**Interviewer:** The target is an NAD(P)-dependent oxidoreductase of the SDR family, from Pseudonocardiaceae. The site consists mostly of loops and helices, and the binder is a nanobody, numbered sequentially rather than by an antibody scheme.

Target: MADDAQQTGRAPVALVTGASGGIGTALCADLAAHGYTVVAADLDGERPPGARHSVMLDLRSGESCRTAVEETVEGFGSLDLLVNNAGINARGRTEDMPEEVWGGVVDVNLNGTFRMSQAAYPAMSGRGGSIVNLASTGGLVAIGGSAVYGVTKAAIVHLTKVLAVEWAAVDIRVNAVAPTIVPSPMTADVLGDAAYMAAKLASIPLGRAVSPREVAAAVRWLASADAAMVTGHTIAVDGGVSVL

Starting nanobody: QVQLQESGGGLVAAGGSLRLSCAASGNLGSNVRLGWYRQAPGKERELVASILSERNIKYADSVKGRFTISRDNAKNTVYLAMASLKPEDTAVYYCAAEWLVRVENTPRYIGAKIYWGQGTQVTVSS

A model of the two together, with the target as the first chain:
């Protein structure tokens, strides 16, 4: 099945937020290997392998979000795919979580997804496009230890549905991917995560962590012409965790 | 919210030792960085030492080798053992607790909220 790039003869343009993280790096590499011009966006402004360009992005700033989209369109002529991948997490008991910490996670994860999607709309509404949001299995089923994170990811699943309905008339599809554990760089020393990781892995029916590449492949499929009738959907890439 | 109570300050002769303690009233998780700051008269508050874990400790250059920070998670307490004290160490010492958030899929942390104690005076006589 041909994608839009093969039919038009021009490379589609992707903007990936959170591009410096483990999933973001895999997204940039995978999309570039499959014909995308990739713009990386992150707080640090770094350009991971596969990205043609990078921009600094602070999701708490609507101006920063608009600027990132504007630089993408000015530099490369279009925005065909937005991947809302950036996020933060704060672990802790709900009864002990400071309101400022709660509010900060909501502002980055949920409001940041809103701000980026809103900023992308003028660039996509005249020609169509695709938005893929990173949710989590913690947004599909209850997982203790980080209530605010799970709430924001559940809200993103619902936002995906609403924007899909609202923006269908302008040919913008909006979908989500909900991964379970994806390996990250050495965080165990800071949080004492070895026992947590062992228990988490044991809970996965397919018996292993999801790879960043597997997440990237799901994102790319949702963005492709083969998914033309898929909008408002969340695909769990979780080894069966969410159906238990 | 977290409340912090310092103790152990006082007057000490140069070359002497003191041990500061700071008890926290809430449940401190592993994502809370504990620290000691100080403020001398007419100067800005500066970091003395911070600890997230046994493998994540920082010291100001001026106190390396003389001060040791530690934490006891069971008691929700952070300590500062101060040895070889100098008159330049005279300051109000503040306990701090900083809640961290993790940037998803990275080892990077961002400080989200910091709580301060009331301070305890340390005076080092020459």

**Designer:** Every structure and every effect of a replacement here is computed, not measured.

**Interviewer:** Does the V103F, R108K candidate weaken or strengthen association with the target?

**Designer:** Neither, by prediction, so the parent sequence stays. In CDR3, Val103 grazes target Gly87 and Ile88, while phenylalanine rests against Leu43 and Ile88. Binder Arg108 forms salt bridges with target Asp42 and Asp44; lysine keeps only the latter. Gain and loss may cancel.

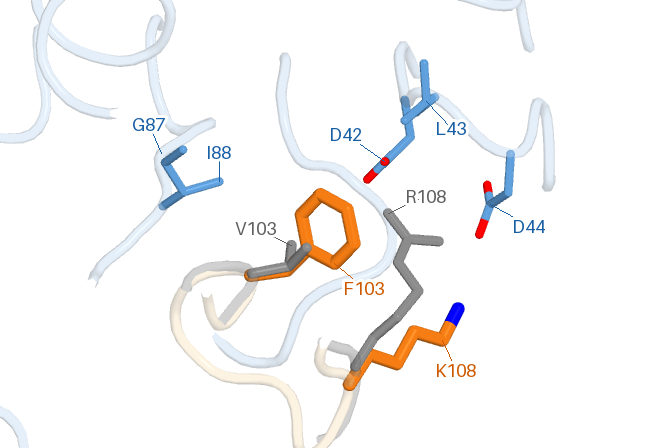
V103F and R108K near target Asp42, Leu43, Asp44 and Ile88, with old side chains gray, new ones orange and target residues blue. In every panel, a dashed line is a polar contact in that particular model; a bond that most other predictions lack is treated as absent in the text.

**Interviewer:** So if I introduce L52N and R108V, does binding go down?

**Designer:** Yes, predicted binding drops. Neither leucine nor asparagine at CDR2 position 52 makes a lasting contact here. Valine at 108 gives up both salt bridges to the target's aspartates, the likelier cause.

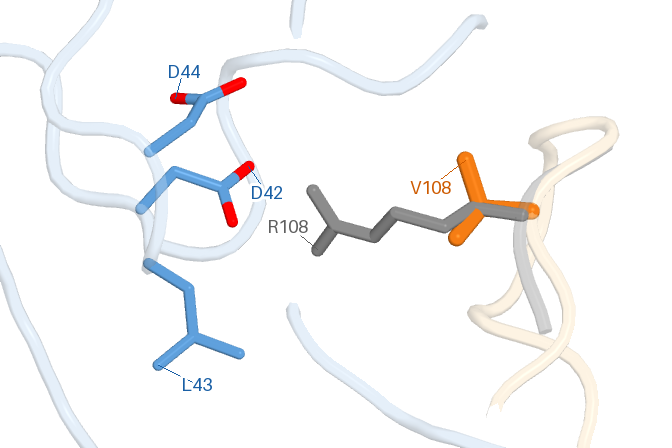
R108V beside target Asp42, Leu43 and Asp44.

**Interviewer:** What do E104H and N105Y do to the strength of the complex?

**Designer:** They weaken it greatly in the prediction, leaving no reliable pose. In CDR3, Glu104 pairs with target Lys153 and hydrogen-bonds to Tyr149 and the Gly87 backbone. Binder Asn105 bonds backbone to backbone with target Gly22 and lies against Ile23. Histidine lacks the negative charge, and tyrosine may be too bulky.

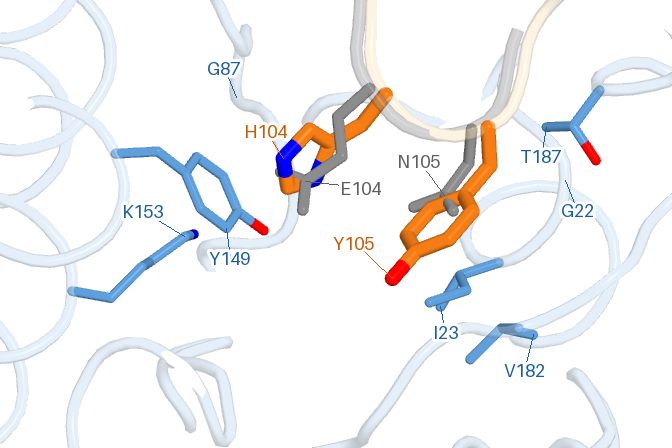
E104H and N105Y among target Gly22, Ile23, Gly87, Tyr149 and Lys153.

**Interviewer:** Does W99L with E104F weaken or strengthen the association?

**Designer:** It sharply weakens the modelled association, and the binder's placement becomes uncertain. Trp99, in CDR3, covers target Asp96, Met97, Pro98 and Val101. Leucine offers less surface, and phenylalanine at 104 cannot pair with target Lys153. Either could be responsible.

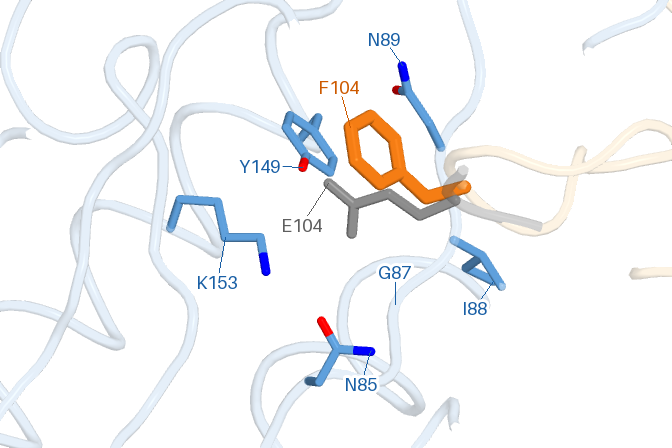
E104F with target Gly87, Asn89, Tyr149 and Lys153.

**Interviewer:** If I combine E104F with Y115W instead, does binding go down?

**Designer:** Yes, it is predicted to fall steeply, with no dependable pose. Tyr115, in CDR3, leans on target Pro98, where a larger ring may fit differently. Binder Trp99 is intact this time, so suspicion falls on losing the glutamate, though that replacement is not isolated.

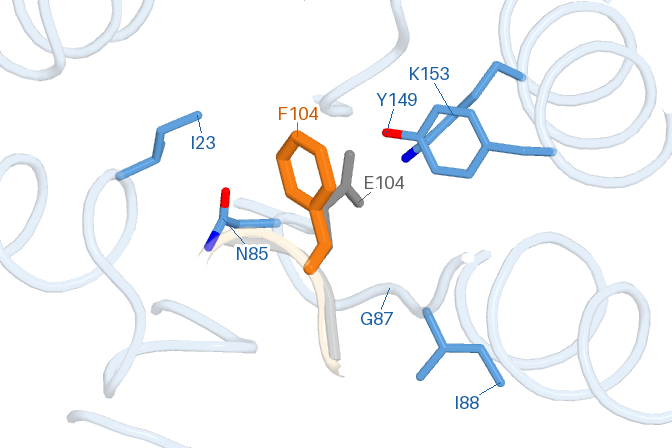
E104F with target Ile23, Gly87, Tyr149 and Lys153.

**Interviewer:** What do N105D and T106P do to the complex?

**Designer:** They weaken it severely, and the prediction settles on no clear arrangement. Binder Thr106 only brushes target Gly21 and Thr187, but proline could distort CDR3 beside Asn105's backbone bond to target Gly22. Aspartate would also bring charge next to the target's nonpolar Ile23.

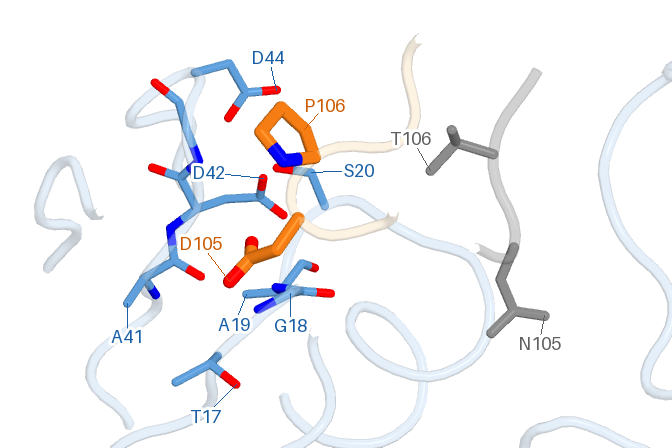
N105D and T106P laid onto the parent's pose, with target Thr17 to Ser20 and Ala41 to Asp44.

**Interviewer:** Does the V101Y, Y109L candidate weaken or strengthen the association?

**Designer:** It strengthens the predicted association and becomes the parent sequence. Binder Val101, in CDR3, contacts only target Ile88. Tyrosine keeps that, reaches the target's Ala90, Val101, Gly104 and Val105, and hydrogen-bonds to the backbone of that Val101. Binder Glu104 also gains contact with target Ile88. Y109L merely removes a glancing touch on target Val190, so the ring filling a nonpolar patch is the likelier explanation.

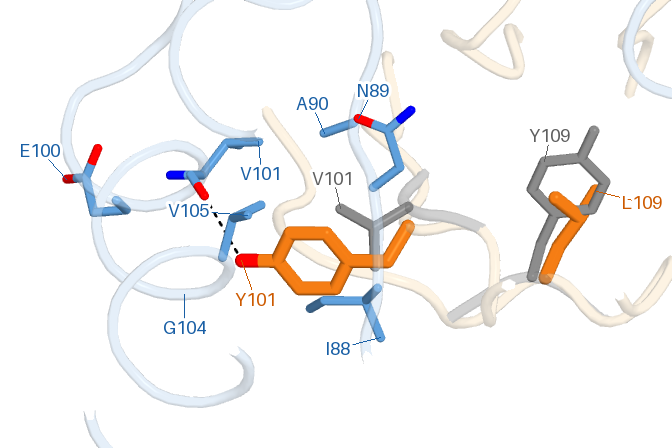
V101Y and Y109L with target Ile88, Ala90, Val101, Gly104 and Val105.

**Interviewer:** So if I now introduce W99D and E104Y, does binding go down?

**Designer:** Yes, computed binding plunges, with no trustworthy pose. Aspartate puts a small charged group where tryptophan covers a largely nonpolar patch, near the target's acidic Asp96. Tyrosine cannot supply the salt bridge to target Lys153. Both may contribute.

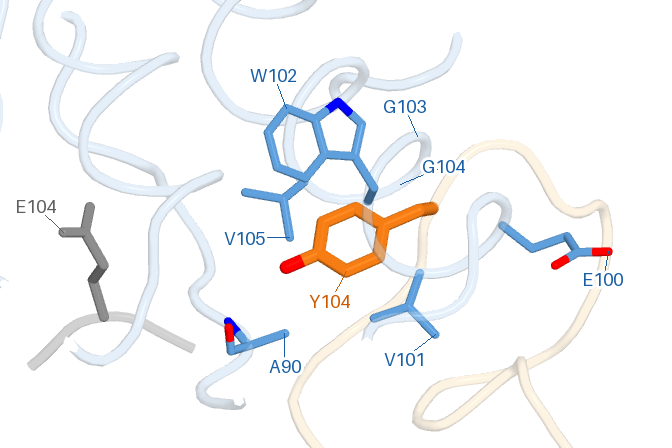
E104Y laid onto the parent's pose, with target Ala90 and Glu100 to Val105.

**Interviewer:** What do W99N and P107Y do to the strength of the complex?

**Designer:** They are predicted to weaken it greatly, leaving the pose unresolved even with binder Glu104 present. Asparagine lacks tryptophan's broad face. Binder Pro107 only skims target Met186 and Thr187, but its rigidity may help shape CDR3.

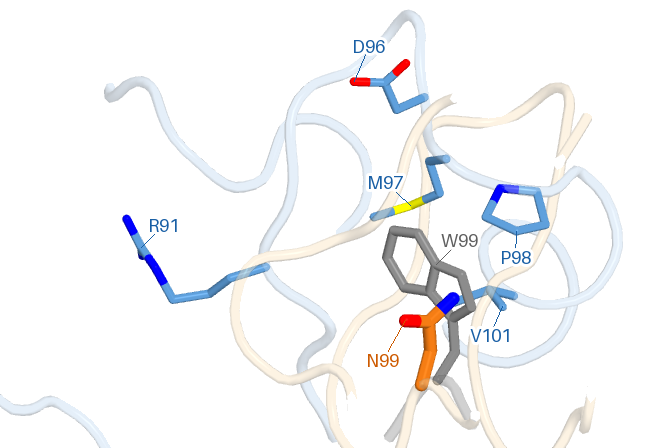
W99N laid onto the parent's pose, with target Asp96, Met97, Pro98 and Val101.

**Interviewer:** Does N27K with W99E weaken or strengthen the association?

**Designer:** It weakens it drastically in the prediction, and no convincing placement emerges. Asn27, in CDR1, hardly reaches target Asp96, so trading the binder's tryptophan for a charged side chain looks the more costly replacement.

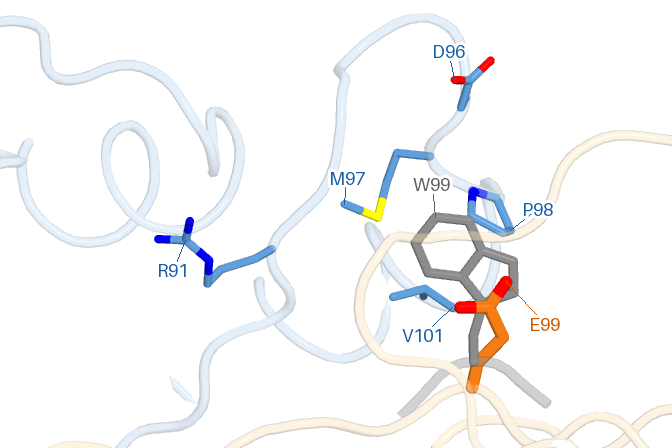
W99E with target Arg91, Asp96, Met97, Pro98 and Val101.

**Interviewer:** And with N27D and W99Q, does binding go down?

**Designer:** Yes, expected binding falls far, again without a reliable pose. Binder position 27 now takes the opposite charge and 99 is neutral, which suggests the shared problem is losing the aromatic ring against target Pro98 and Val101.

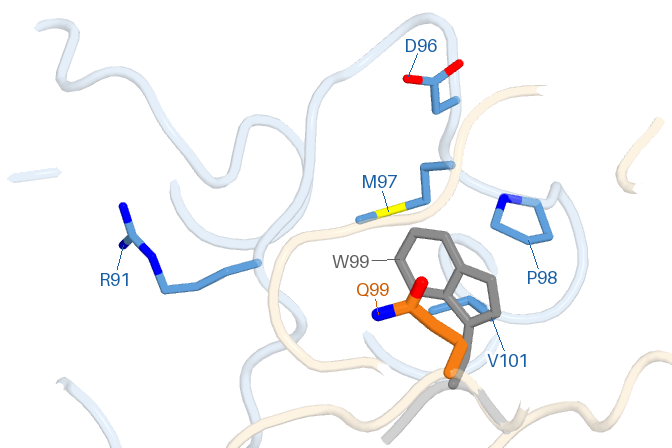
W99Q laid onto the parent's pose, with target Asp96, Met97, Pro98 and Val101.

**Interviewer:** What do R102L and T106S do to the complex?

**Designer:** They strengthen it, by prediction, and both CDR3 replacements join the parent sequence. Binder Arg102 lies against target Val190 and Leu191. Leucine lies against target Arg91 and Leu191, keeping the backbone bond to Asn89. Binder Ser106 makes a backbone hydrogen bond with target Thr187, which threonine only brushes.

In CDR1, Ser30 and Asn31 gain hydrogen bonds to target Arg91. Binder Glu104 gains one to target Gly87 but loses contact with Ile88, and binder Trp99 leaves target Asp96. Removing a positive charge near target Arg91 may help, but the two replacements cannot be separated.

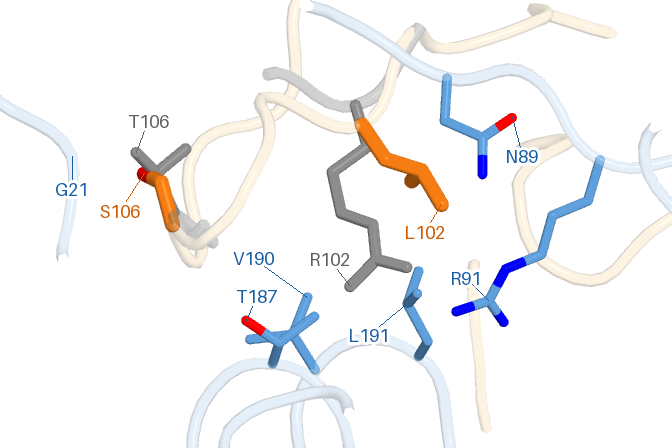
R102L and T106S with target Asn89, Arg91, Thr187, Val190 and Leu191.

**Interviewer:** Does the Y101R, S106E candidate weaken or strengthen the association?

**Designer:** It greatly weakens the modelled association, leaving no credible pose. Arginine would bring charge to the nonpolar patch around target Ile88 and Val105 that tyrosine fills. Glutamate may crowd the place where serine meets target Thr187.

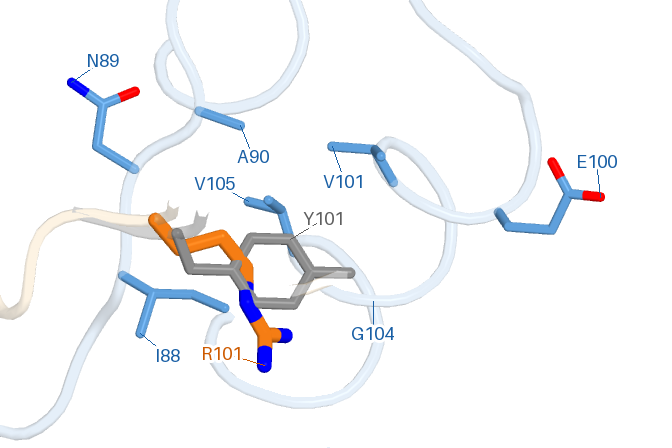
Y101R with target Ile88, Ala90, Val101, Gly104 and Val105.

**Interviewer:** If I introduce S30N and N105I, does binding go down?

**Designer:** Yes, predicted binding drops heavily, and the pose is uncertain. In the parent sequence, Ser30 bonds to target Arg91 and Asn105 to target Gly22. That second bond uses the backbone, but branched isoleucine may disfavor the loop shape it needs.

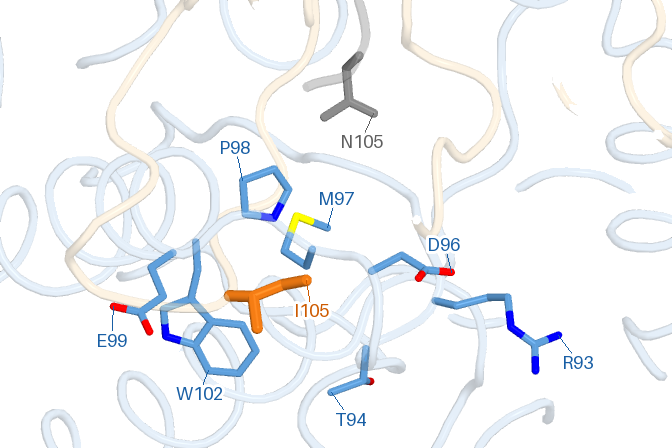
N105I laid onto the parent's pose, with target Arg93, Asp96, Met97, Pro98 and Trp102.

**Interviewer:** What do N27W and V103T do to the strength of the complex?

**Designer:** They weaken it in the prediction. Binder Asn27 by now contacts target Arg93 and has a backbone hydrogen bond with Asp96; tryptophan keeps both and adds target Gly92. Threonine, like valine, grazes target Gly87 and Ile88.

Elsewhere, binder Tyr115 gains a hydrogen bond to target Glu100, but binder Lys113 stops packing there, and binder Ser30 and Glu104 lose hydrogen bonds to target Arg91 and Gly87 respectively. Those losses may outweigh the gains.

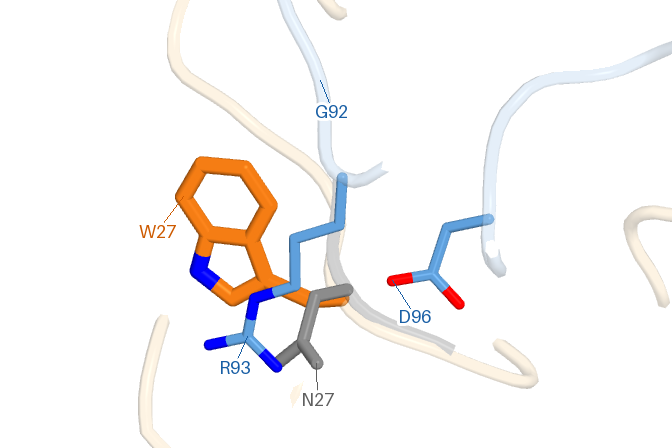
N27W beside target Gly92, Arg93 and Asp96.

**Interviewer:** Does P107I with K113Y weaken or strengthen the association?

**Designer:** It weakens the computed association. Both sit in CDR3. Isoleucine touches target Met186, as proline now does. Tyrosine rests on target Glu100 but cannot make lysine's salt bridge, a plausible cost. Binder Glu104 also loses a hydrogen bond to target Gly87.

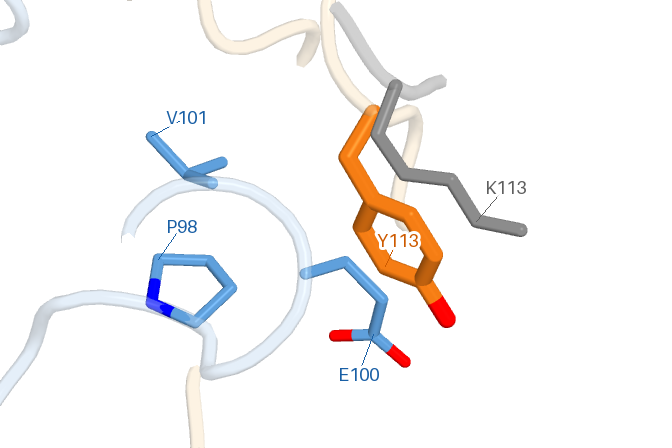
K113Y beside target Pro98, Glu100 and Val101.

**Interviewer:** Which design comes out best overall?

**Designer:** The one carrying V101Y, R102L, T106S and Y109L. It is predicted to bind far better than the start, with a confidently modelled interface.

Its sequence: QVQLQESGGGLVAAGGSLRLSCAASGNLGSNVRLGWYRQAPGKERELVASILSERNIKYADSVKGRFTISRDNAKNTVYLAMASLKPEDTAVYYCAAEWLYLVENSPRLIGAKIYWGQGTQVTVSS

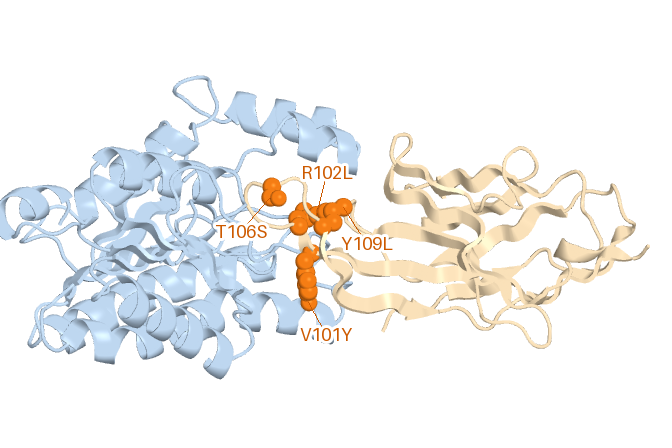
The whole final complex, target pale blue and binder pale orange, with side chains that differ from the start as orange spheres.

**Interviewer:** What does this target want from a binder?

**Designer:** The predictions favor a CDR3 combining broad packing with matched charges. That means aromatic Trp99 on target Pro98 and Val101, Tyr101 in the patch around target Ile88 and Val105, and nonpolar Leu102 against target Arg91 and Leu191. They favor acidic Glu104 facing target Tyr149 and Lys153, a positive side chain at 108 for the target's aspartates, and Lys113 for target Glu100.

The binder's compact Asn105, Ser106 and Pro107 meet target Gly22, Thr187 and Met186 respectively. CDR1 adds hydrogen bonds to target Arg91, while CDR2 contacts target Asp189 to Leu191 in the final model.

Because replacements come in pairs, each preference is an inference. Still, the predictions argue against smaller or polar residues at binder position 99, charge at 101, rings at 104, bulky, acidic or rigid replacements at 105 and 106, and giving up the positive charges at 108 and 113.